Engineer: The target is an Hpt domain-containing protein from Gammaproteobacteria. Its site is mostly helical, mixing hydrophobic and polar side chains, and the binder is a nanobody.

Target: MTDRFAQLKLKYTSTFAQKKQDLKSAWENKEMTVLENGLHKLAGSSGGYGFDELSVLCYQAMKLLDGYNPDNSNQLTEVLTQIFAILEKG

Starting nanobody: QVQLVESGGGLVQAGGSLRLSCAASGSTSSIIIIGWYRQAPGKQRELVAAIVRVGLTYYADSVKGRFTISRDNAKNTVYLQMNSLKPGDTAVYYCNLMELEGDTYVRYWGQGTQVTVSS

Predicted starting complex, target first:
């Protein structure tokens, strides 16, 4: 169990750089459906690998994106920046 | 450096209420997320409730509708109001704070406070 789970977790975190780039590109290009789908996948998977904070932040980013408007854009940007920081550091 | 001090734990009968407090001291200007975890004997520590910097909240399914997390902006204090307590809520409750320091995230943990719910 521990060897297999440790290998799965390592493989999971090895994708963080690509996940960060995909989410960041989607946000910069305002591809909101792509961004939401990526956040959903990350929210759903990250808690199982012990990344509870990442999962919570992704869920909150999805909530902000669902009601996105100019009034909440600073909040969404802040949450996304925090997600990117976690993905960069693993 | 951040120091977290929990209080408000104790023994309570099922159906009762407790309010946990977590006072943070030190620099807290870059909080990402602050929340409460719990750990029952022989079980893994689990996230119970959290509040992110922008004010949005999260609750584990097992506590939704019974627990409420809140923050006092002036006191750097986070509360967990626990209502309708069940014996299954018995655990050590830990305050946890994650913040960004420079380009690195850091986690701080309190020492924990025991909550015991008797039937």
């Amino acid at each position: 169990m521990t060897d297999r789970f440790a290998q799965l977790k390592l493989k999971y975190t090895s994708t963080f750089a690509q996940k960060k780039q995909d989410l960041k590109s989607a946000w910069e290009n305002k591809e909101m459906t792509v961004l939401e789908n990526g956040l959903h996948k990350l929210a759903g998977s990250s808690g199982g690998y012990g990344f509870d904070e990442l999962s919570v932040l992704c869920y909150q980013a999805m909530k902000l994106l669902d009601g996105y408007n100019p009034d909440n854009s600073n909040q969404l940007t802040e949450v996304l920046t925090q997600i990117f920081a976690i993905l960069e550091k693993g | 450096q951040v120091q977290l001090v929990e209080s408000g734990g104790g023994l309570v009968q099922a159906g009762g209420s407790l309010r946990l407090s977590c006072a943070a001291s030190g620099s807290t200007s870059s909080i990402i997320i602050i929340g409460w975890y719990r750990q029952a004997p022989g079980k893994q520590r689990e996230l119970v409730a959290a509040i992110v910097r922008v004010g949005l909240t999260y609750y584990a399914d097992s506590v939704k509708g019974r627990f409420t997390i809140s923050r006092d902006n002036a006191k750097n204090t986070v509360y967990l109001q626990m209502n309708s307590l069940k014996p299954g809520d018995t655990a050590v409750y830990y305050c946890n704070l994650m913040e960004l320091e420079g380009d690195t995230y850091v986690r701080y943990w309190g020492q924990g406070t025991q909550v015991t719910v008797s039937s």

Analyst: All structures and binding outcomes here come from computation rather than measurement. Numbering is sequential along each chain, with no antibody scheme.

Engineer: In the binder's CDR3 loop, Leu100 and Glu101 make no lasting target contact. Does Leu100Ile+Glu101Gly make it less effective?

Analyst: No, it is predicted to bind more effectively and becomes the working design. Ile100 rests against target Lys89, while Gly101 makes no steady contact. Added packing or a freer loop could be responsible.

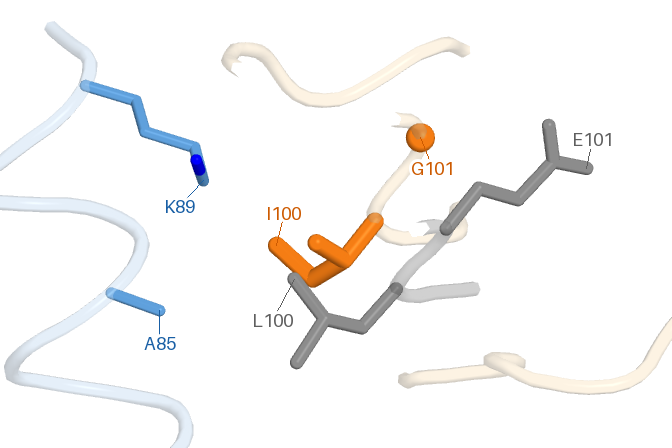
Leu100Ile+Glu101Gly beside target Ala85 and Lys89, with old side chains gray, new ones orange and target residues blue. The close-ups each come from a single predicted structure, whose polar contacts are dashed; the discussion ignores those that don't recur across predictions.

Engineer: The backbone of CDR2's Thr57 hydrogen-bonds to target Gln60, and CDR3's Met98 touches target Glu53 and Ile86. Does Thr57Val+Met98Lys bring stronger binding?

Analyst: No, predicted binding weakens greatly, and no reliable bound arrangement emerges. Burying a charge beside target Ile86 may be costly, though neither substitution is isolated.

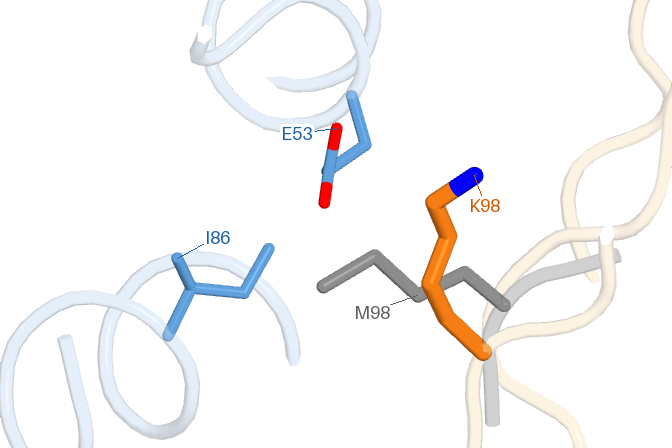
Met98Lys beside target Glu53 and Ile86.

Engineer: CDR1's Ile32 lies against target Leu57 and Gln82, and CDR2's Tyr58 against target Val56. Is it correct that Ile32Phe+Tyr58Lys outperforms the working design?

Analyst: Incorrect; it is predicted to underperform badly, with its placement uncertain. Crowding by phenylalanine or losing the tyrosine ring could explain that.

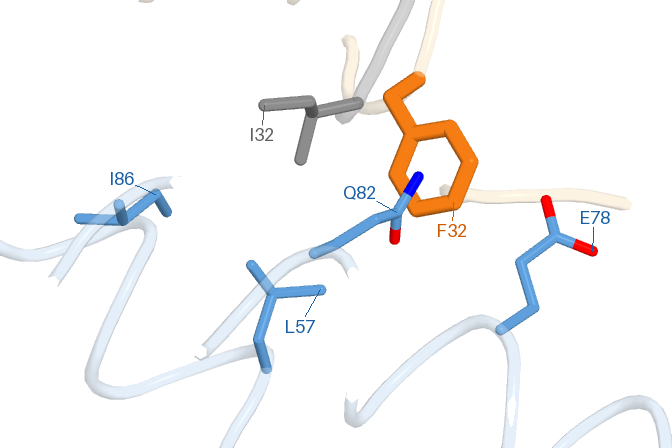
Ile32Phe overlaid on the earlier pose, with target Leu57, Glu78, Gln82 and Ile86.

Engineer: Characterise the effect of Met98Phe, replacing the methionine against target Glu53 and Ile86.

Analyst: Favourable: modelled binding improves, and the substitution is kept. Phe98 touches the same residues, perhaps filling the space more snugly. Binder Ile33 also gains target Leu57, and framework Tyr37 hydrogen-bonds to target Asp52.

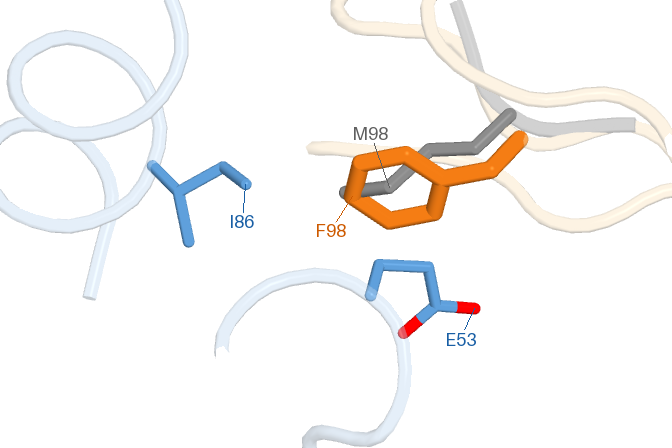
Met98Phe beside target Glu53 and Ile86.

Engineer: In CDR2, Arg53 forms a salt bridge with target Glu78, and Leu56 contacts target Gln60 and Leu64. Does Arg53Lys+Leu56Thr make the binder less effective?

Analyst: No, it is predicted to be about equally effective, and is not adopted. Lys53 only grazes target Glu78 and Gln82, but Thr56 hydrogen-bonds to target Gln60 and binder Thr57's backbone to target Lys63. Gains and losses may cancel.

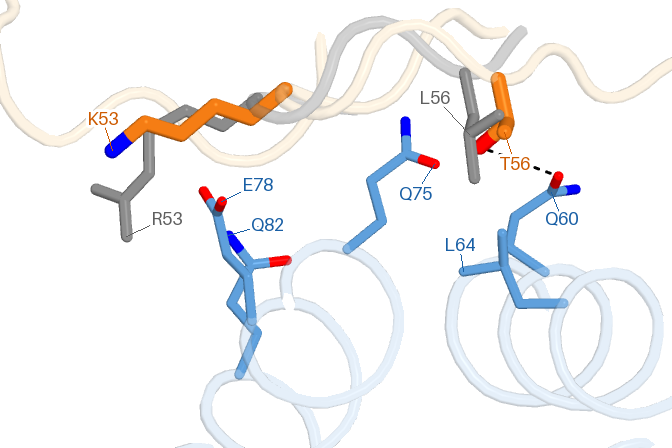
Arg53Lys+Leu56Thr with target Gln60, Leu64, Glu78 and Gln82.

Engineer: Binder Arg53 pairs with target Glu78, while CDR3's Arg107 pairs with target Glu53 and hydrogen-bonds to target Gly50's backbone. Does Arg53Ser+Arg107Lys strengthen binding?

Analyst: No, computed binding weakens. Ser53 trades the salt bridge for hydrogen bonds to target Glu78 and Gln82. Lys107 keeps its bridge but loses the backbone bond. Either change could be responsible.

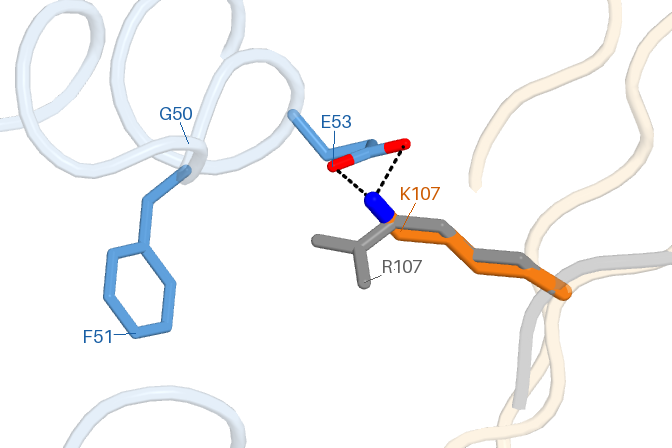
Arg107Lys beside target Gly50, Phe51 and Glu53.

Engineer: Binder Ile32 touches target Leu57 and Gln82, and Ile100 now meets target Ala85, Ile86 and Lys89. Is it correct that Ile32Asp+Ile100Phe outperforms the working design?

Analyst: Incorrect; it falls far short in the predictions, without a convincing complex. A carboxylate near target Leu57 may be hard to bury, or the ring may not fit.

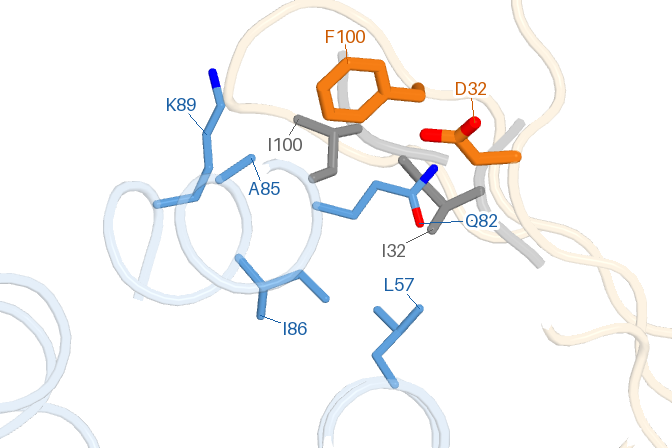
Ile32Asp+Ile100Phe overlaid on the earlier pose, with target Leu57, Gln82, Ala85, Ile86 and Lys89.

Engineer: Binder Tyr58 covers target Val56, and CDR3's Tyr105 touches target Phe51. What is the effect of Tyr58Asp+Tyr105Ser?

Analyst: Very unfavourable: expected binding drops sharply, and the binder cannot be placed reliably. Swapping two rings for small polar groups probably removes too much packing surface.

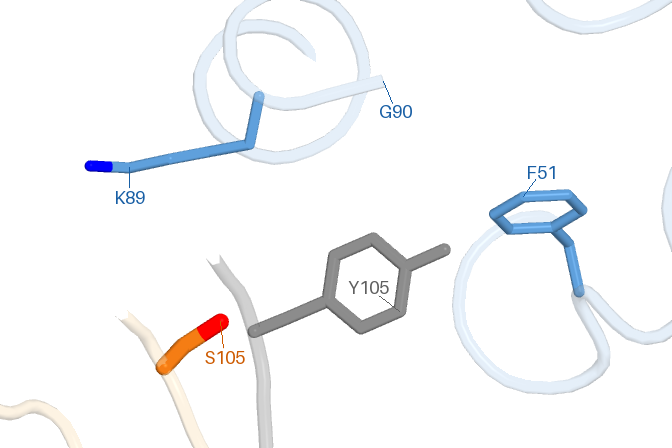
Tyr105Ser overlaid on the earlier pose, with target Phe51, Lys89 and Gly90.

Engineer: Binder Leu56 contacts target Gln60 and Leu64, and Thr57's backbone bonds to that glutamine. Does Leu56Phe+Thr57Arg render the binder less effective?

Analyst: No, predicted binding is about equal, so the working design stands. Phe56 lies across target Tyr59, Gln60 and Lys63, while Arg57 finds no steady partner. Packing seems to shift without a net gain.

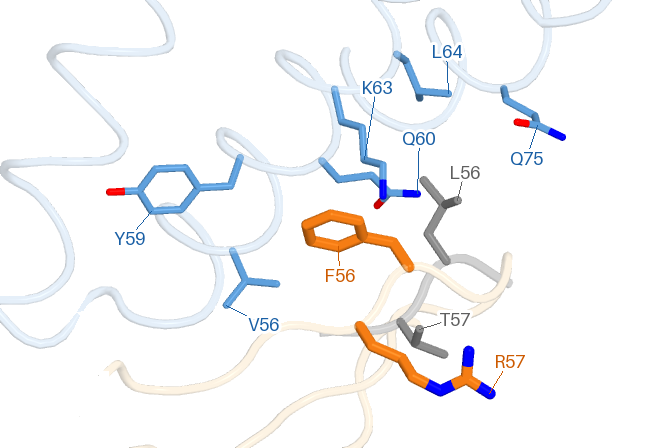
Leu56Phe+Thr57Arg with target Tyr59, Gln60, Lys63 and Leu64.

Engineer: Does Tyr58Val, replacing the ring against target Val56, bring stronger binding?

Analyst: No, modelled binding weakens. Val58 touches target Gln60 instead, and binder Ile100 loses target Ala85 and Lys89. New framework contacts, including Arg45's salt bridge to target Asp52, apparently cannot replace the ring's broad surface.

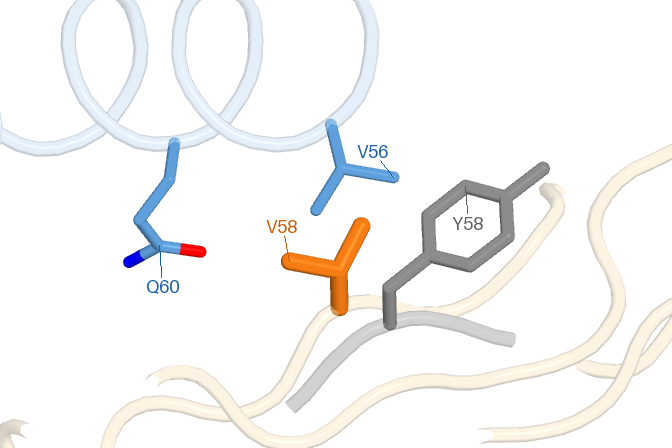
Tyr58Val beside target Val56 and Gln60.

Engineer: Is it correct that Leu56Phe alone, replacing the leucine on target Gln60 and Leu64, outperforms the working design?

Analyst: Incorrect; predicted performance is on par, and leucine stays. Phe56 meets target Gln60 and Lys63, while binder Thr57 loses its backbone hydrogen bond. Extra bulk seems to buy nothing here.

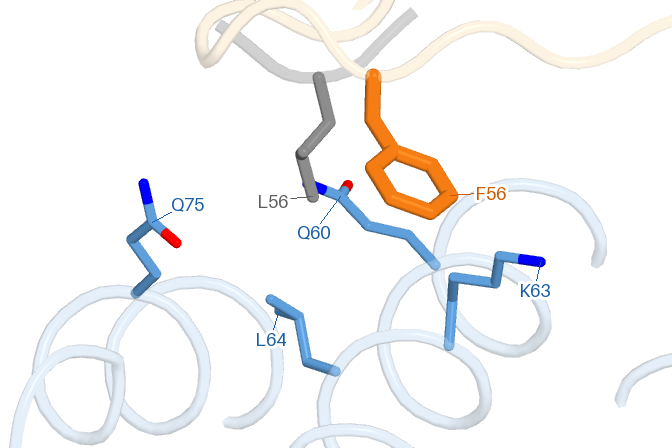
Leu56Phe beside target Gln60, Lys63 and Leu64.

Engineer: Binder Arg53 bridges to target Glu78, and Tyr105 rests on target Phe51. Characterise the effect of Arg53Ser+Tyr105Leu.

Analyst: Favourable: computed binding improves, and both are carried forward. Ser53 hydrogen-bonds to target Glu78 and Gln82, while Leu105 settles against target Ile86 and Lys89. Leucine plausibly suits that isoleucine and the lysine's hydrocarbon stem, but its contribution is not isolated.

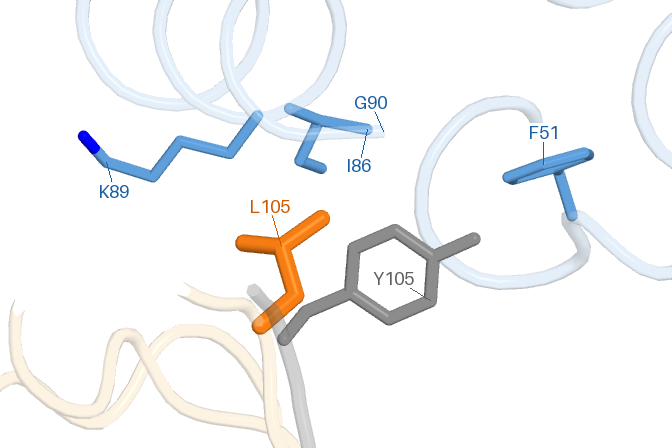
Tyr105Leu with target Phe51, Ile86 and Lys89.

Engineer: Binder Phe98 sits against target Glu53 and Ile86. Does Phe98Leu make the binder less effective?

Analyst: No, it is predicted to be similarly effective, and phenylalanine stays. Leu98 keeps target Glu53 but loses Ile86, suggesting that a hydrophobic side chain can serve here without being aromatic.

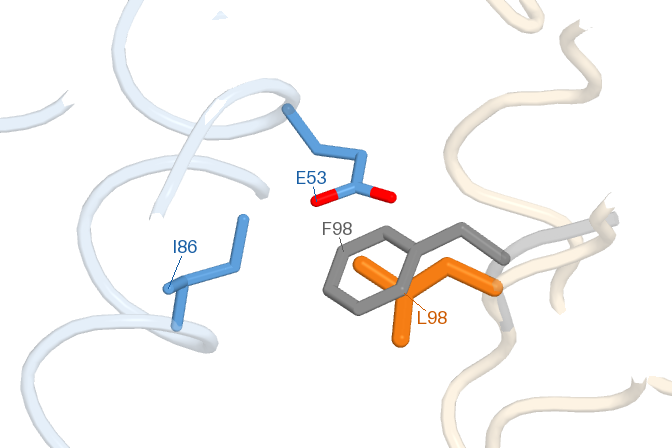
Phe98Leu beside target Glu53 and Ile86.

Engineer: In CDR2, Val52 touches target Leu57, and Val54 touches target Gln75, Glu78 and Val79. Does Val52Leu+Val54Ile bring stronger binding?

Analyst: Yes, stronger binding is predicted, making this the working design. Leu52 reaches target Gln60 as well as Leu57, while Ile54 keeps the same partners. Fuller packing may outweigh binder Ser53's lost hydrogen bond to target Glu78.

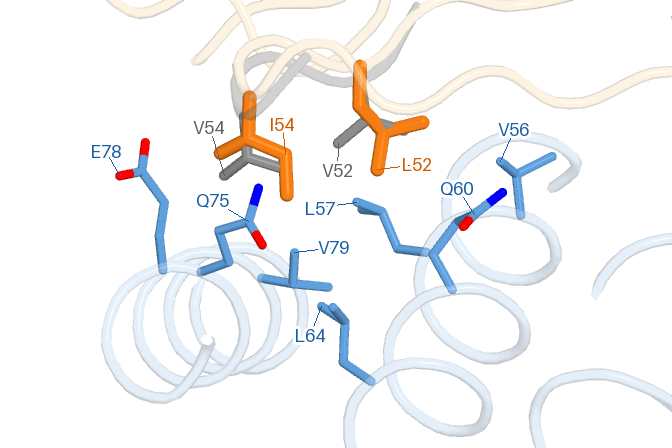
Val52Leu+Val54Ile with target Leu57, Gln60, Gln75, Glu78 and Val79.

Engineer: Binder Ile32 now contacts target Leu57, Gln82 and Ile86. Is it correct that Ile32Asn outperforms the working design?

Analyst: Incorrect; modelled binding is comparable, and isoleucine remains. Asn32 has no stable contact, so that packing appears dispensable. Binder Ile31 and Ile100 may compensate by picking up target Gln82 and Ile86, respectively.

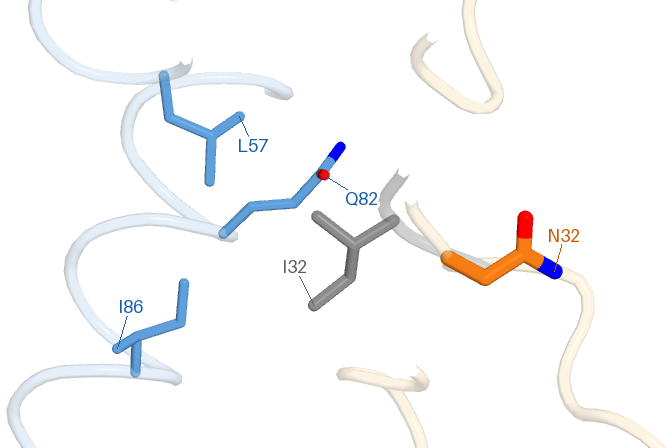
Ile32Asn beside target Leu57, Gln82 and Ile86.

Engineer: Binder Ile54 lies on target Gln75, Glu78 and Val79, and Tyr58 on target Val56. How does Ile54Thr+Tyr58Phe affect binding?

Analyst: Predicted binding suffers greatly, leaving no trustworthy pose. Threonine may be too polar beside target Val79, but the contacts do not explain so large a loss, and tyrosine's missing hydroxyl could also matter.

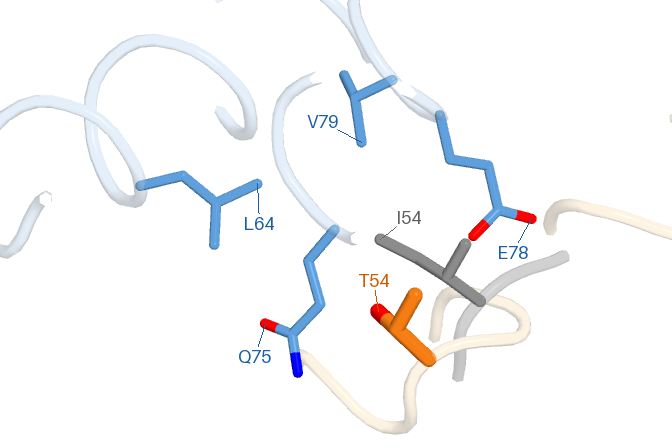
Ile54Thr with target Leu64, Gln75, Glu78 and Val79.

Engineer: Does Ile54Val, trimming the side chain on target Gln75, Glu78 and Val79, strengthen binding?

Analyst: No, computed binding roughly matches the working design, which stays. Val54 keeps those partners and adds a backbone hydrogen bond to target Gln75. This suggests Val52Leu supplies most of the gain from Val52Leu+Val54Ile.

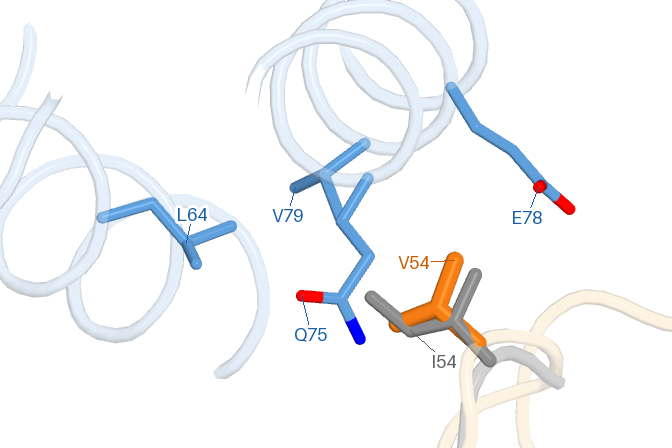
Ile54Val with target Leu64, Gln75, Glu78 and Val79.

Engineer: Which design is best overall?

Analyst: The one carrying Val52Leu+Arg53Ser+Val54Ile+Met98Phe+Leu100Ile+Glu101Gly+Tyr105Leu. It is predicted to bind far better than the start, with a confidently modelled interface.

Final nanobody: QVQLVESGGGLVQAGGSLRLSCAASGSTSSIIIIGWYRQAPGKQRELVAAILSIGLTYYADSVKGRFTISRDNAKNTVYLQMNSLKPGDTAVYYCNLFEIGGDTLVRYWGQGTQVTVSS

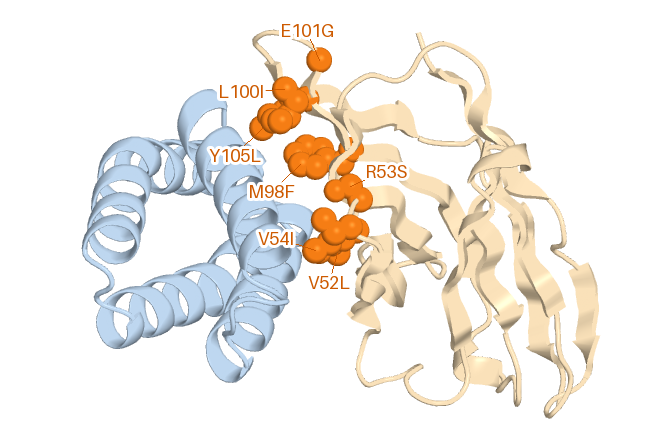
The final complex, with the target pale blue, the binder pale orange and side chains that differ from the start as orange spheres.

Engineer: What does this target want from a binder?

Analyst: The predictions favour hydrophobic coverage of its helices. In CDR2, that means leucine at 52 against target Leu57 and Gln60, isoleucine or valine at 54 against target Val79, and tyrosine at 58 over target Val56. In CDR3, they favour phenylalanine or leucine at 98 by target Glu53, with Ile100 and Leu105 around target Ile86 and Lys89, though those two arrive only in paired substitutions. Binder Arg107 adds a salt bridge to target Glu53, and Ser53 a hydrogen bond to target Gln82.

Binder position 56 tolerates variety, and 32 accepts asparagine. The predictions discourage shrinking Tyr58. Less certainly, since the evidence comes from paired substitutions, they also warn against charge at binder positions 32, 58 or 98, bulky rings at 32 or 100, and small polar side chains at 54 or 105.